# Fitting a minibinder to an ArsR family regulator

The surface we are looking at is mostly helical, rich in leucine and alanine, and bordered by charged side chains. It belongs to an ArsR family transcriptional regulator from Actinomycetes, and an 83-residue minibinder covers it with three helices.

Target sequence: MTPETSAGPGQAPHPRHALAPLLSSAVRLSIVAALAATDKAEFGYVRDLVEITDSALSKQISRLEEEGWVTVEKGQVGRRPRTWLRLTEAGTAAYRRHLAALAAIAGPLR

Starting binder: SEEEEEEIERKAERIAREYLPVARAVRIQAGLGGKSREELREEFRRFARRVLKKLSGRDLSFEELAQIILVEFARELERRAAS

Predicted complex (target, then binder):
């Protein structure tokens, strides 16, 4: 007797289900992409690259920090306080998984 | 069709507008130098149009389309940087 398996669990899930919901936002995606391009980046650099306000970036960083994807480091350049942003190991992995899911959805285009 | 081409153009323009900062970040990640905002927008818009044609008829959301285009853009820029 062959055990019957319902169709749902035996079917490989569509790759879109591996997309990170947090990265469906173009703004959050641009922040994470910017941080993936460097080891860490100053808050002002990211703000200017992404083209949003201080308050908008702070809100997005808080959301990413809550998810465990970004850390905030306080420091100085000379006597000027600086705020540095960095992807965590978890954030980097989530970003790479998200990109892999997109590639799987696209398949070969050539 | 003319209507299909017009829709692709509208999508490409929207993607280039909404995802320009991501396209810029991708360009930096590839090690490529600066480009004016308008030059990058036009480059990305033209690229988006080409990929949208290839994705025509696929069951993909706007966000999926835009982000797939960004992945393809990153691959293209990496190829240019390596040559």
């Amino acid at each position: 007797m062959t055990p019957e398996t319902s169709a749902g669990p035996g079917q490989a899930p569509h790759p879109r289900h591996a997309l990170a919901p947090l990265l469906s936002s173009a703004v959050r995606l641009s922040i994470v992409a910017a941080l993936a391009a460097t080891d860490k980046a100053e808050f002002g650099y990211v703000r200017d690259l992404v083209e949003i306000t201080d308050s908008a970036l702070s809100k997005q960083i808080s959301r990413l920090e809550e998810e465990g994807w970004v850390t905030v480091e306080k420091g100085q350049v000379g006597r000027r306080p600086r705020t540095w942003l960095r992807l965590t190991e978890a954030g980097t992995a989530a970003y790479r998984r998200h990109l892999a899911a997109l590639a799987a959805i696209a398949g070969p285009l050539r | 069709s003319e209507e299909e081409e017009e829709e692709i153009e509208r999508k490409a323009e929207r993607i280039a507008r909404e995802y320009l900062p991501v396209a810029r970040a991708v360009r930096i990640q590839a090690g490529l130098g600066g480009k004016s905002r308008e030059e990058l927008r036009e480059e990305f818009r033209r690229f988006a149009r080409r990929v949208l044609k290839k994705l025509s008829g696929r069951d993909l959301s706007f966000e999926e389309l835009a982000q797939i285009i960004l992945v393809e853009f990153a691959r293209e820029l990496e190829r240019r940087a390596a040559s």

All structures and binding effects here come from model predictions, and none is an experimental finding. Each candidate makes a change to the best design so far, which we call the incumbent, and is compared with it.

## 1. Leucine in place of Glu64

We begin on the binder's third helix, where leucine in place of Glu64 leaves predicted binding about the same. Glutamate forms a salt bridge with target Arg16, whereas leucine only grazes target Leu19, Leu102 and Ile105. Binder Asp59 also loses its backbone hydrogen bond to Arg16, and binder Ile68 comes away from Ile105. The salt bridge appears dispensable, but nothing is gained, so we keep the starting design.

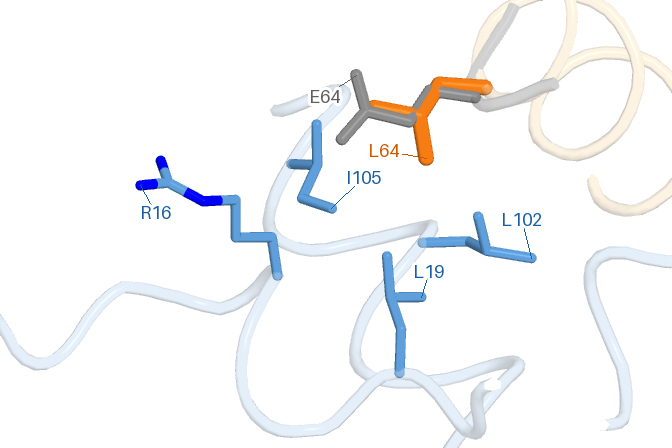
Leucine (orange) in place of binder Glu64 (gray), with target Arg16, Leu19, Leu102 and Ile105 in blue. In every panel, a dashed line is a polar contact in that particular model; the text goes by what most predictions agree on, which may be fewer bonds.

## 2. Glutamine in place of Lys54

With glutamine in place of Lys54, on the second helix, the predicted effect is neutral. Lysine's faint contact with target Leu109 gives way to a hydrogen bond with the backbone of target Arg110. A new hydrogen bond need not bring an advantage, and the incumbent stays.

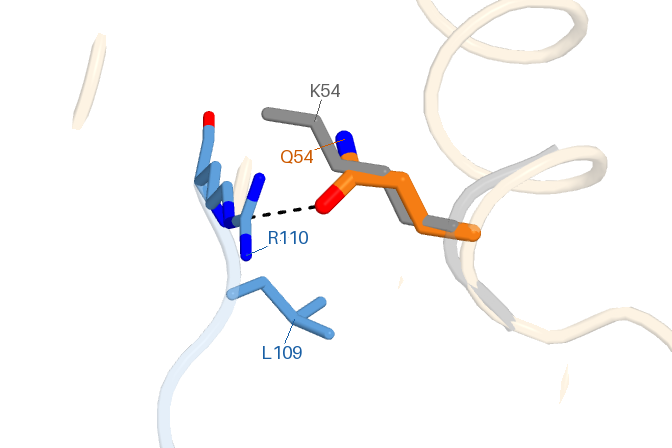
Glutamine in place of binder Lys54, with target Leu109 and Arg110.

## 3. Lysine in place of Arg37

Lysine in place of Arg37, also on the second helix, is predicted to impair binding severely. Both side chains form a salt bridge with target Glu51, but only arginine also rests against it. Since the charge is conserved, we can infer that arginine's reach and broad, flat tip matter here.

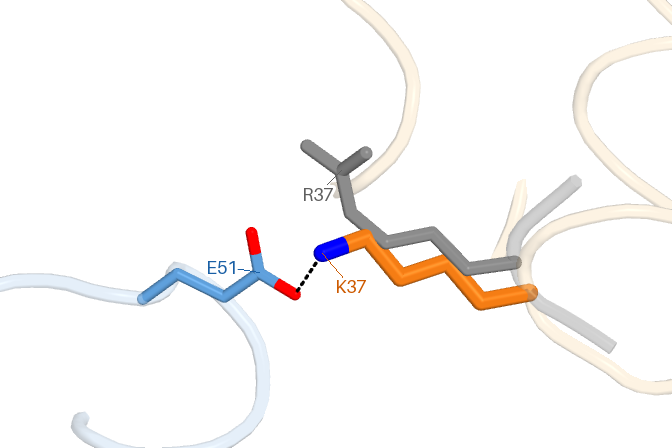
Lysine in place of binder Arg37, with target Glu51.

## 4. Asparagine in place of Glu63

The candidate with asparagine in place of Glu63 underperforms badly in silico. Either residue, on the third helix, merely brushes target Ser24, so the contacts do not explain the drop. Lost charge or asparagine's poorer fit to a helix may contribute.

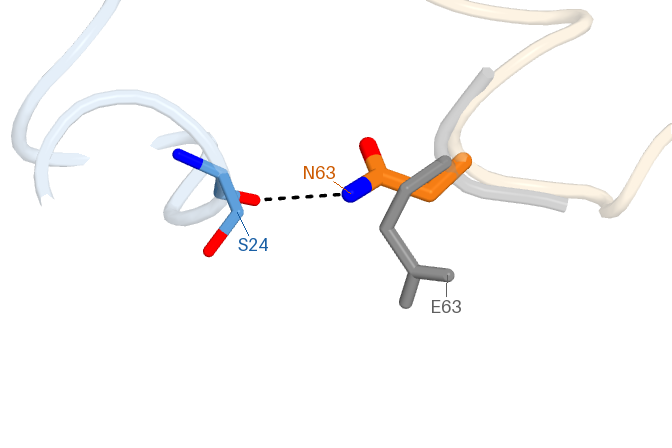
Asparagine in place of binder Glu63, with target Ser24.

## 5. Glutamate in place of Gln29

Now to the first helix, where glutamate in place of Gln29 is predicted to improve binding. The two have nearly the same shape, and both lie against target Ala37. The added negative charge may suit the surroundings, though no new contact accounts for the gain. This candidate becomes the incumbent.

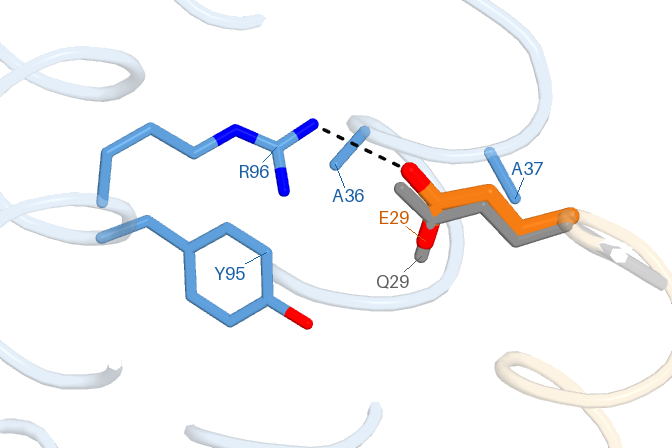
Glutamate in place of binder Gln29, with target Ala36, Ala37, Tyr95 and Arg96.

## 6. Glutamine in place of Lys35

For glutamine in place of Lys35, in a binder loop, the predicted effect is positive. Neither residue keeps up a contact with the target, leaving the cause unclear. Like the previous change, this one makes the binder more negative, which could matter at a distance. We carry both Glu29 and Gln35 forward.

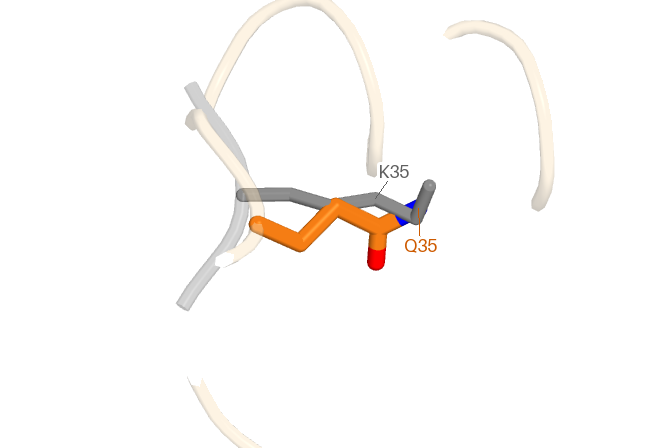
Glutamine in place of binder Lys35, with no target residue near enough to show.

## 7. Tryptophan in place of Ile68

Put tryptophan in place of Ile68, and the candidate is expected to be a much weaker binder. From the third helix, isoleucine nestles among target Leu102, Ile105 and Ala106. With tryptophan, the binder cannot be placed reliably on the target. The likely reason is that this hydrophobic patch lacks room for a double ring.

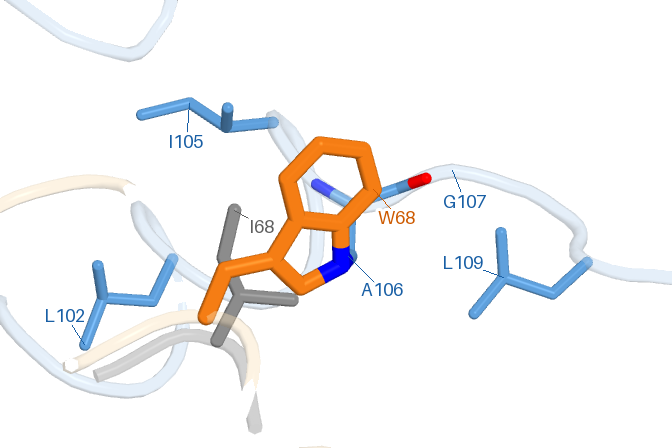
Tryptophan in place of binder Ile68, with target Leu102, Ile105, Ala106 and Leu109.

## 8. Tyrosine in place of Gln67

Next door, tyrosine in place of Gln67 has a strongly negative predicted effect. Glutamine hydrogen-bonds to target His98 and the backbone of target Leu23, while fitting against target Leu29 and Leu102. The tyrosine candidate yields no trustworthy arrangement of the complex. A rigid ring probably cannot stand in for a slim amide that satisfies polar partners amid leucines.

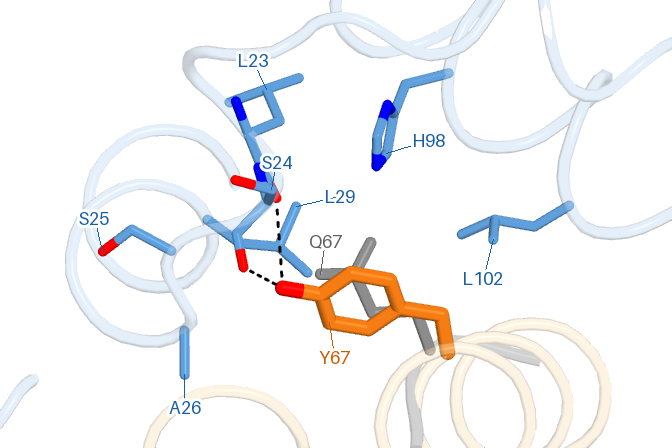
Tyrosine in place of binder Gln67, with target Leu23, Leu29, His98 and Leu102.

## 9. Proline in place of Arg75

Farther along the third helix, proline in place of Arg75 is predicted to impair binding greatly. Arginine only skims target Ala103, and proline makes no lasting contact, but look at the first helix. Binder Tyr19 and Val22 leave target Leu29, and binder Arg24 loses its hydrogen bond to the backbone of target Leu49. Binder Pro21 and Ala25 pick up target Glu51 and Leu49, respectively. Proline plausibly distorts its helix and shifts how the whole binder sits.

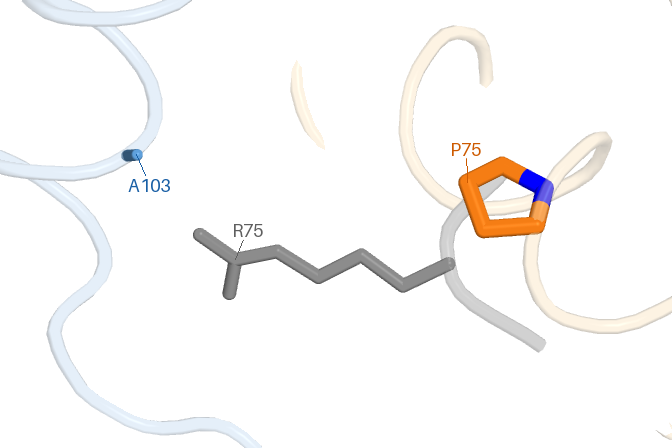
Proline in place of binder Arg75, with target Ala103.

## 10. Lysine in place of Tyr19

Lysine in place of Tyr19 underperforms by a wide margin in silico. In the incumbent, this first-helix tyrosine covers target Ala26 and Leu29; with lysine, the binder's position becomes uncertain. A flexible, charged chain is presumably a poor cover for that nonpolar spot.

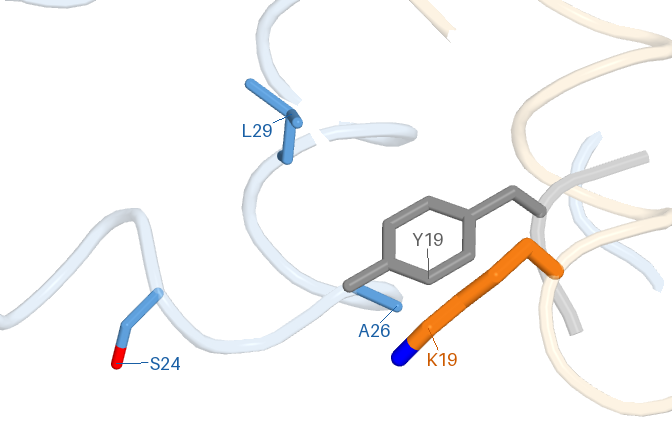
Lysine in place of binder Tyr19, with target Ser24, Ala26 and Leu29.

## 11. Phenylalanine in place of Glu29

With phenylalanine in place of Glu29, we expect a far weaker binder. The ring keeps the contact with target Ala37 and adds target Ala34 and Thr38. Meanwhile, binder Tyr19 loses target Leu29, and binder Ala25 loses target Ala33. The extra bulk seems to buy local contact at the expense of the rest of the helix.

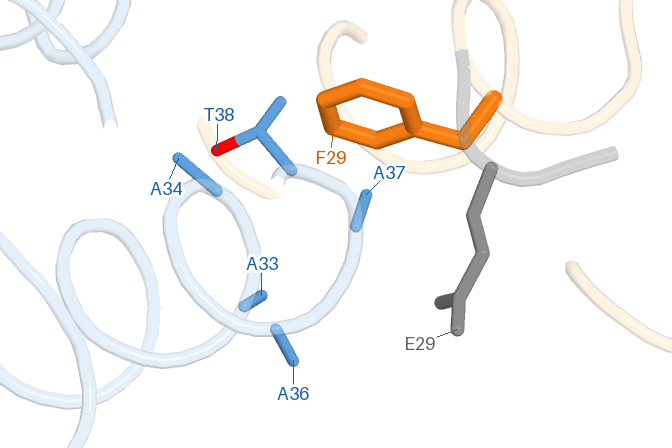
Phenylalanine in place of binder Glu29, with target Ala33, Ala34, Ala37 and Thr38.

## 12. Glutamine in place of Lys54

Glutamine in place of Lys54 returns, now alongside binder Glu29 and Gln35, and predicted binding is essentially unchanged. Here lysine sits against target Leu109, and glutamine again hydrogen-bonds to the backbone of target Arg110. The trade looks even, and lysine stays.

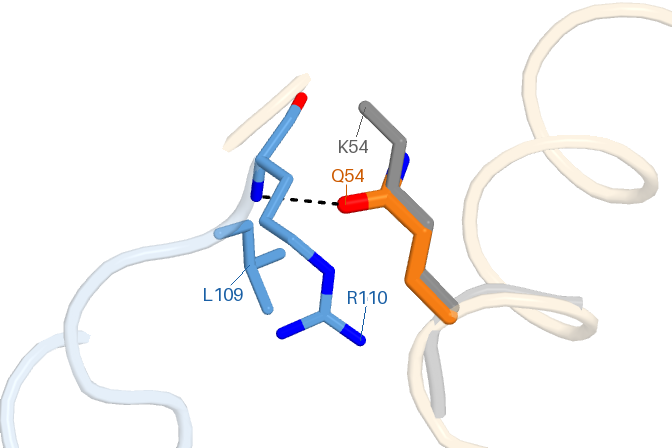
Glutamine in place of binder Lys54, beside target Leu109 and Arg110.

## 13. Phenylalanine in place of Arg58

The predicted effect of phenylalanine in place of Arg58, a loop residue, is negative. Arginine hydrogen-bonds to the backbone of target Ala106, which phenylalanine cannot do; the ring leans on target Leu109 instead. Binder Glu72 leaves Leu109 for a salt bridge with target Arg110, binder Arg75 ends up near that same positive charge, and binder Ile68 loses target Leu102. The lost contacts and the repulsion probably outweigh the gains.

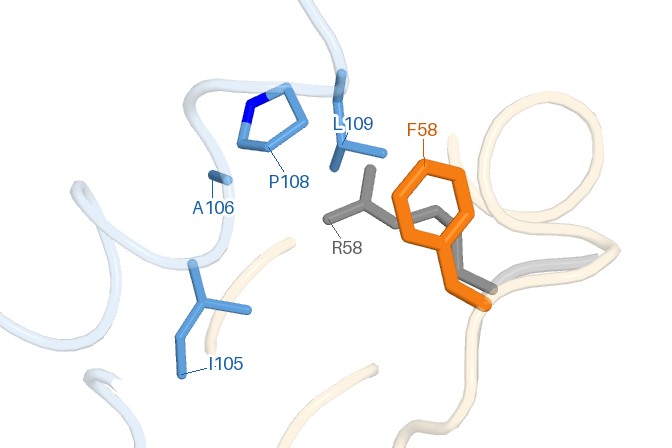
Phenylalanine in place of binder Arg58, with target Ile105, Ala106, Pro108 and Leu109.

## 14. Glutamine in place of Arg75

Glutamine in place of Arg75 ranks about level with the incumbent, which we keep. The faint touch on target Ala103 disappears, as does binder Ala25's contact with target Ala34. Arginine thus looks replaceable, supporting the idea that proline's problem lies in the backbone.

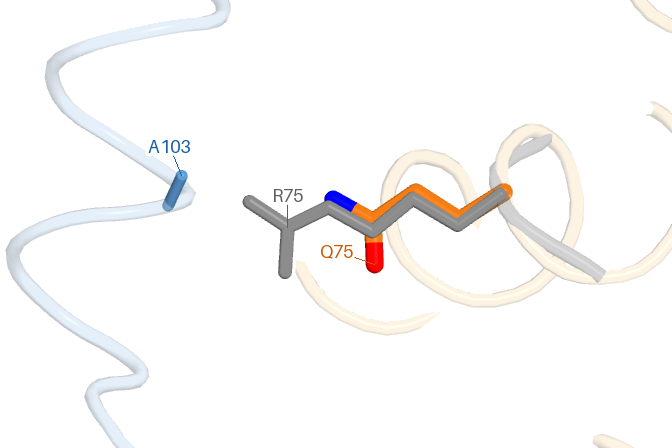
Glutamine in place of binder Arg75, with target Ala103.

## 15. Phenylalanine in place of Glu64

Phenylalanine in place of Glu64 is predicted to impair binding sharply. The salt bridge to target Arg16 gives way to contact with target Leu19. Binder Val71 gains target Ala103, but binder Tyr19, Ala25 and Arg58 lose their links to target Leu29, Ala34 and Ala106, respectively. Recall that leucine gives up the same salt bridge harmlessly in the starting design, so the ring's size or shape is the likelier cause.

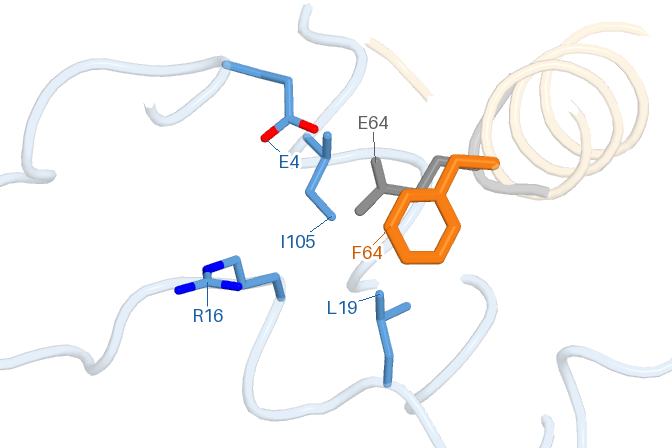
Phenylalanine in place of binder Glu64, with target Glu4, Arg16, Leu19 and Ile105.

## 16. Leucine in place of Glu29

The candidate with leucine in place of Glu29 ranks far lower. The side chain moves from target Ala37 to target Ala34 and Leu49. Binder Val22, Arg24 and Ala25 find new contacts, but binder Tyr19 and Val22 lose target Leu29, and binder Pro21 loses target Val50. As with phenylalanine, a hydrophobic residue here seems to draw the first helix out of its seat.

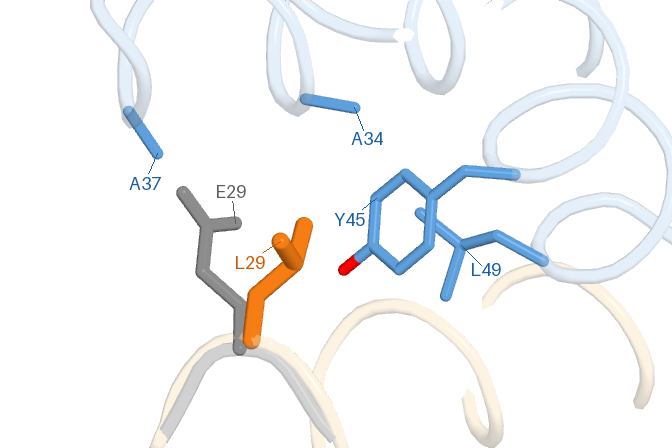
Leucine in place of binder Glu29, with the old binder overlaid on the new pose beside target Ala34, Ala37, Tyr45 and Leu49.

## What this target wants from a binder

The best design overall carries glutamate in place of Gln29 and glutamine in place of Lys35. It outperforms the start in silico, and its interface is predicted with confidence.

Final binder: SEEEEEEIERKAERIAREYLPVARAVRIEAGLGGQSREELREEFRRFARRVLKKLSGRDLSFEELAQIILVEFARELERRAAS

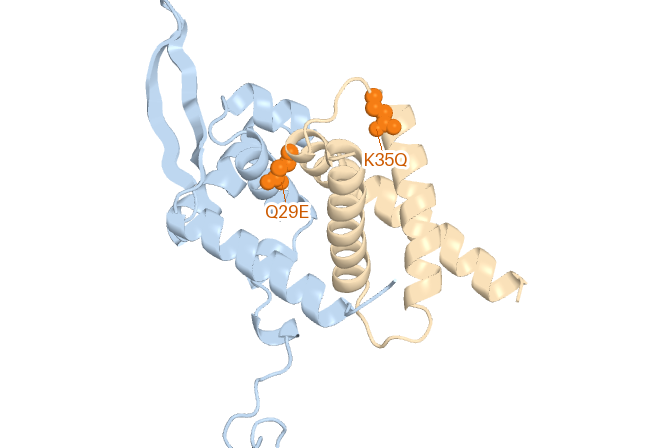
The final complex, with the target pale blue, the binder pale orange, and binder Glu29 and Gln35 as orange spheres.

The predictions favor closely fitted nonpolar side chains over the target's leucines and alanines. Binder Tyr19, Val22 and Ala25 cover the stretch from target Ala26 to Ala34, while binder Ile68 and Val71 meet target Leu102. Of these, only positions 19 and 68 are probed, and they favor tyrosine's ring and isoleucine's compact shape.

The favored polar residues on the binder are Gln67, whose amide reaches target His98 and the Leu23 backbone; Arg37, paired with target Glu51; and Arg58, bonded to the backbone of target Ala106. The predictions also prefer glutamate at binder positions 29 and 63 and glutamine at 35, for reasons the contacts leave open. Binder positions 54 and 75 tolerate glutamine, and 64 tolerates leucine.

They disfavor aromatic bulk at binder positions 64, 67 and 68, hydrophobic replacements at 29 and 58, lysine at 19 or 37, asparagine at 63 and proline at 75. On this surface, judge any new contact by what happens to the rest of the modelled interface.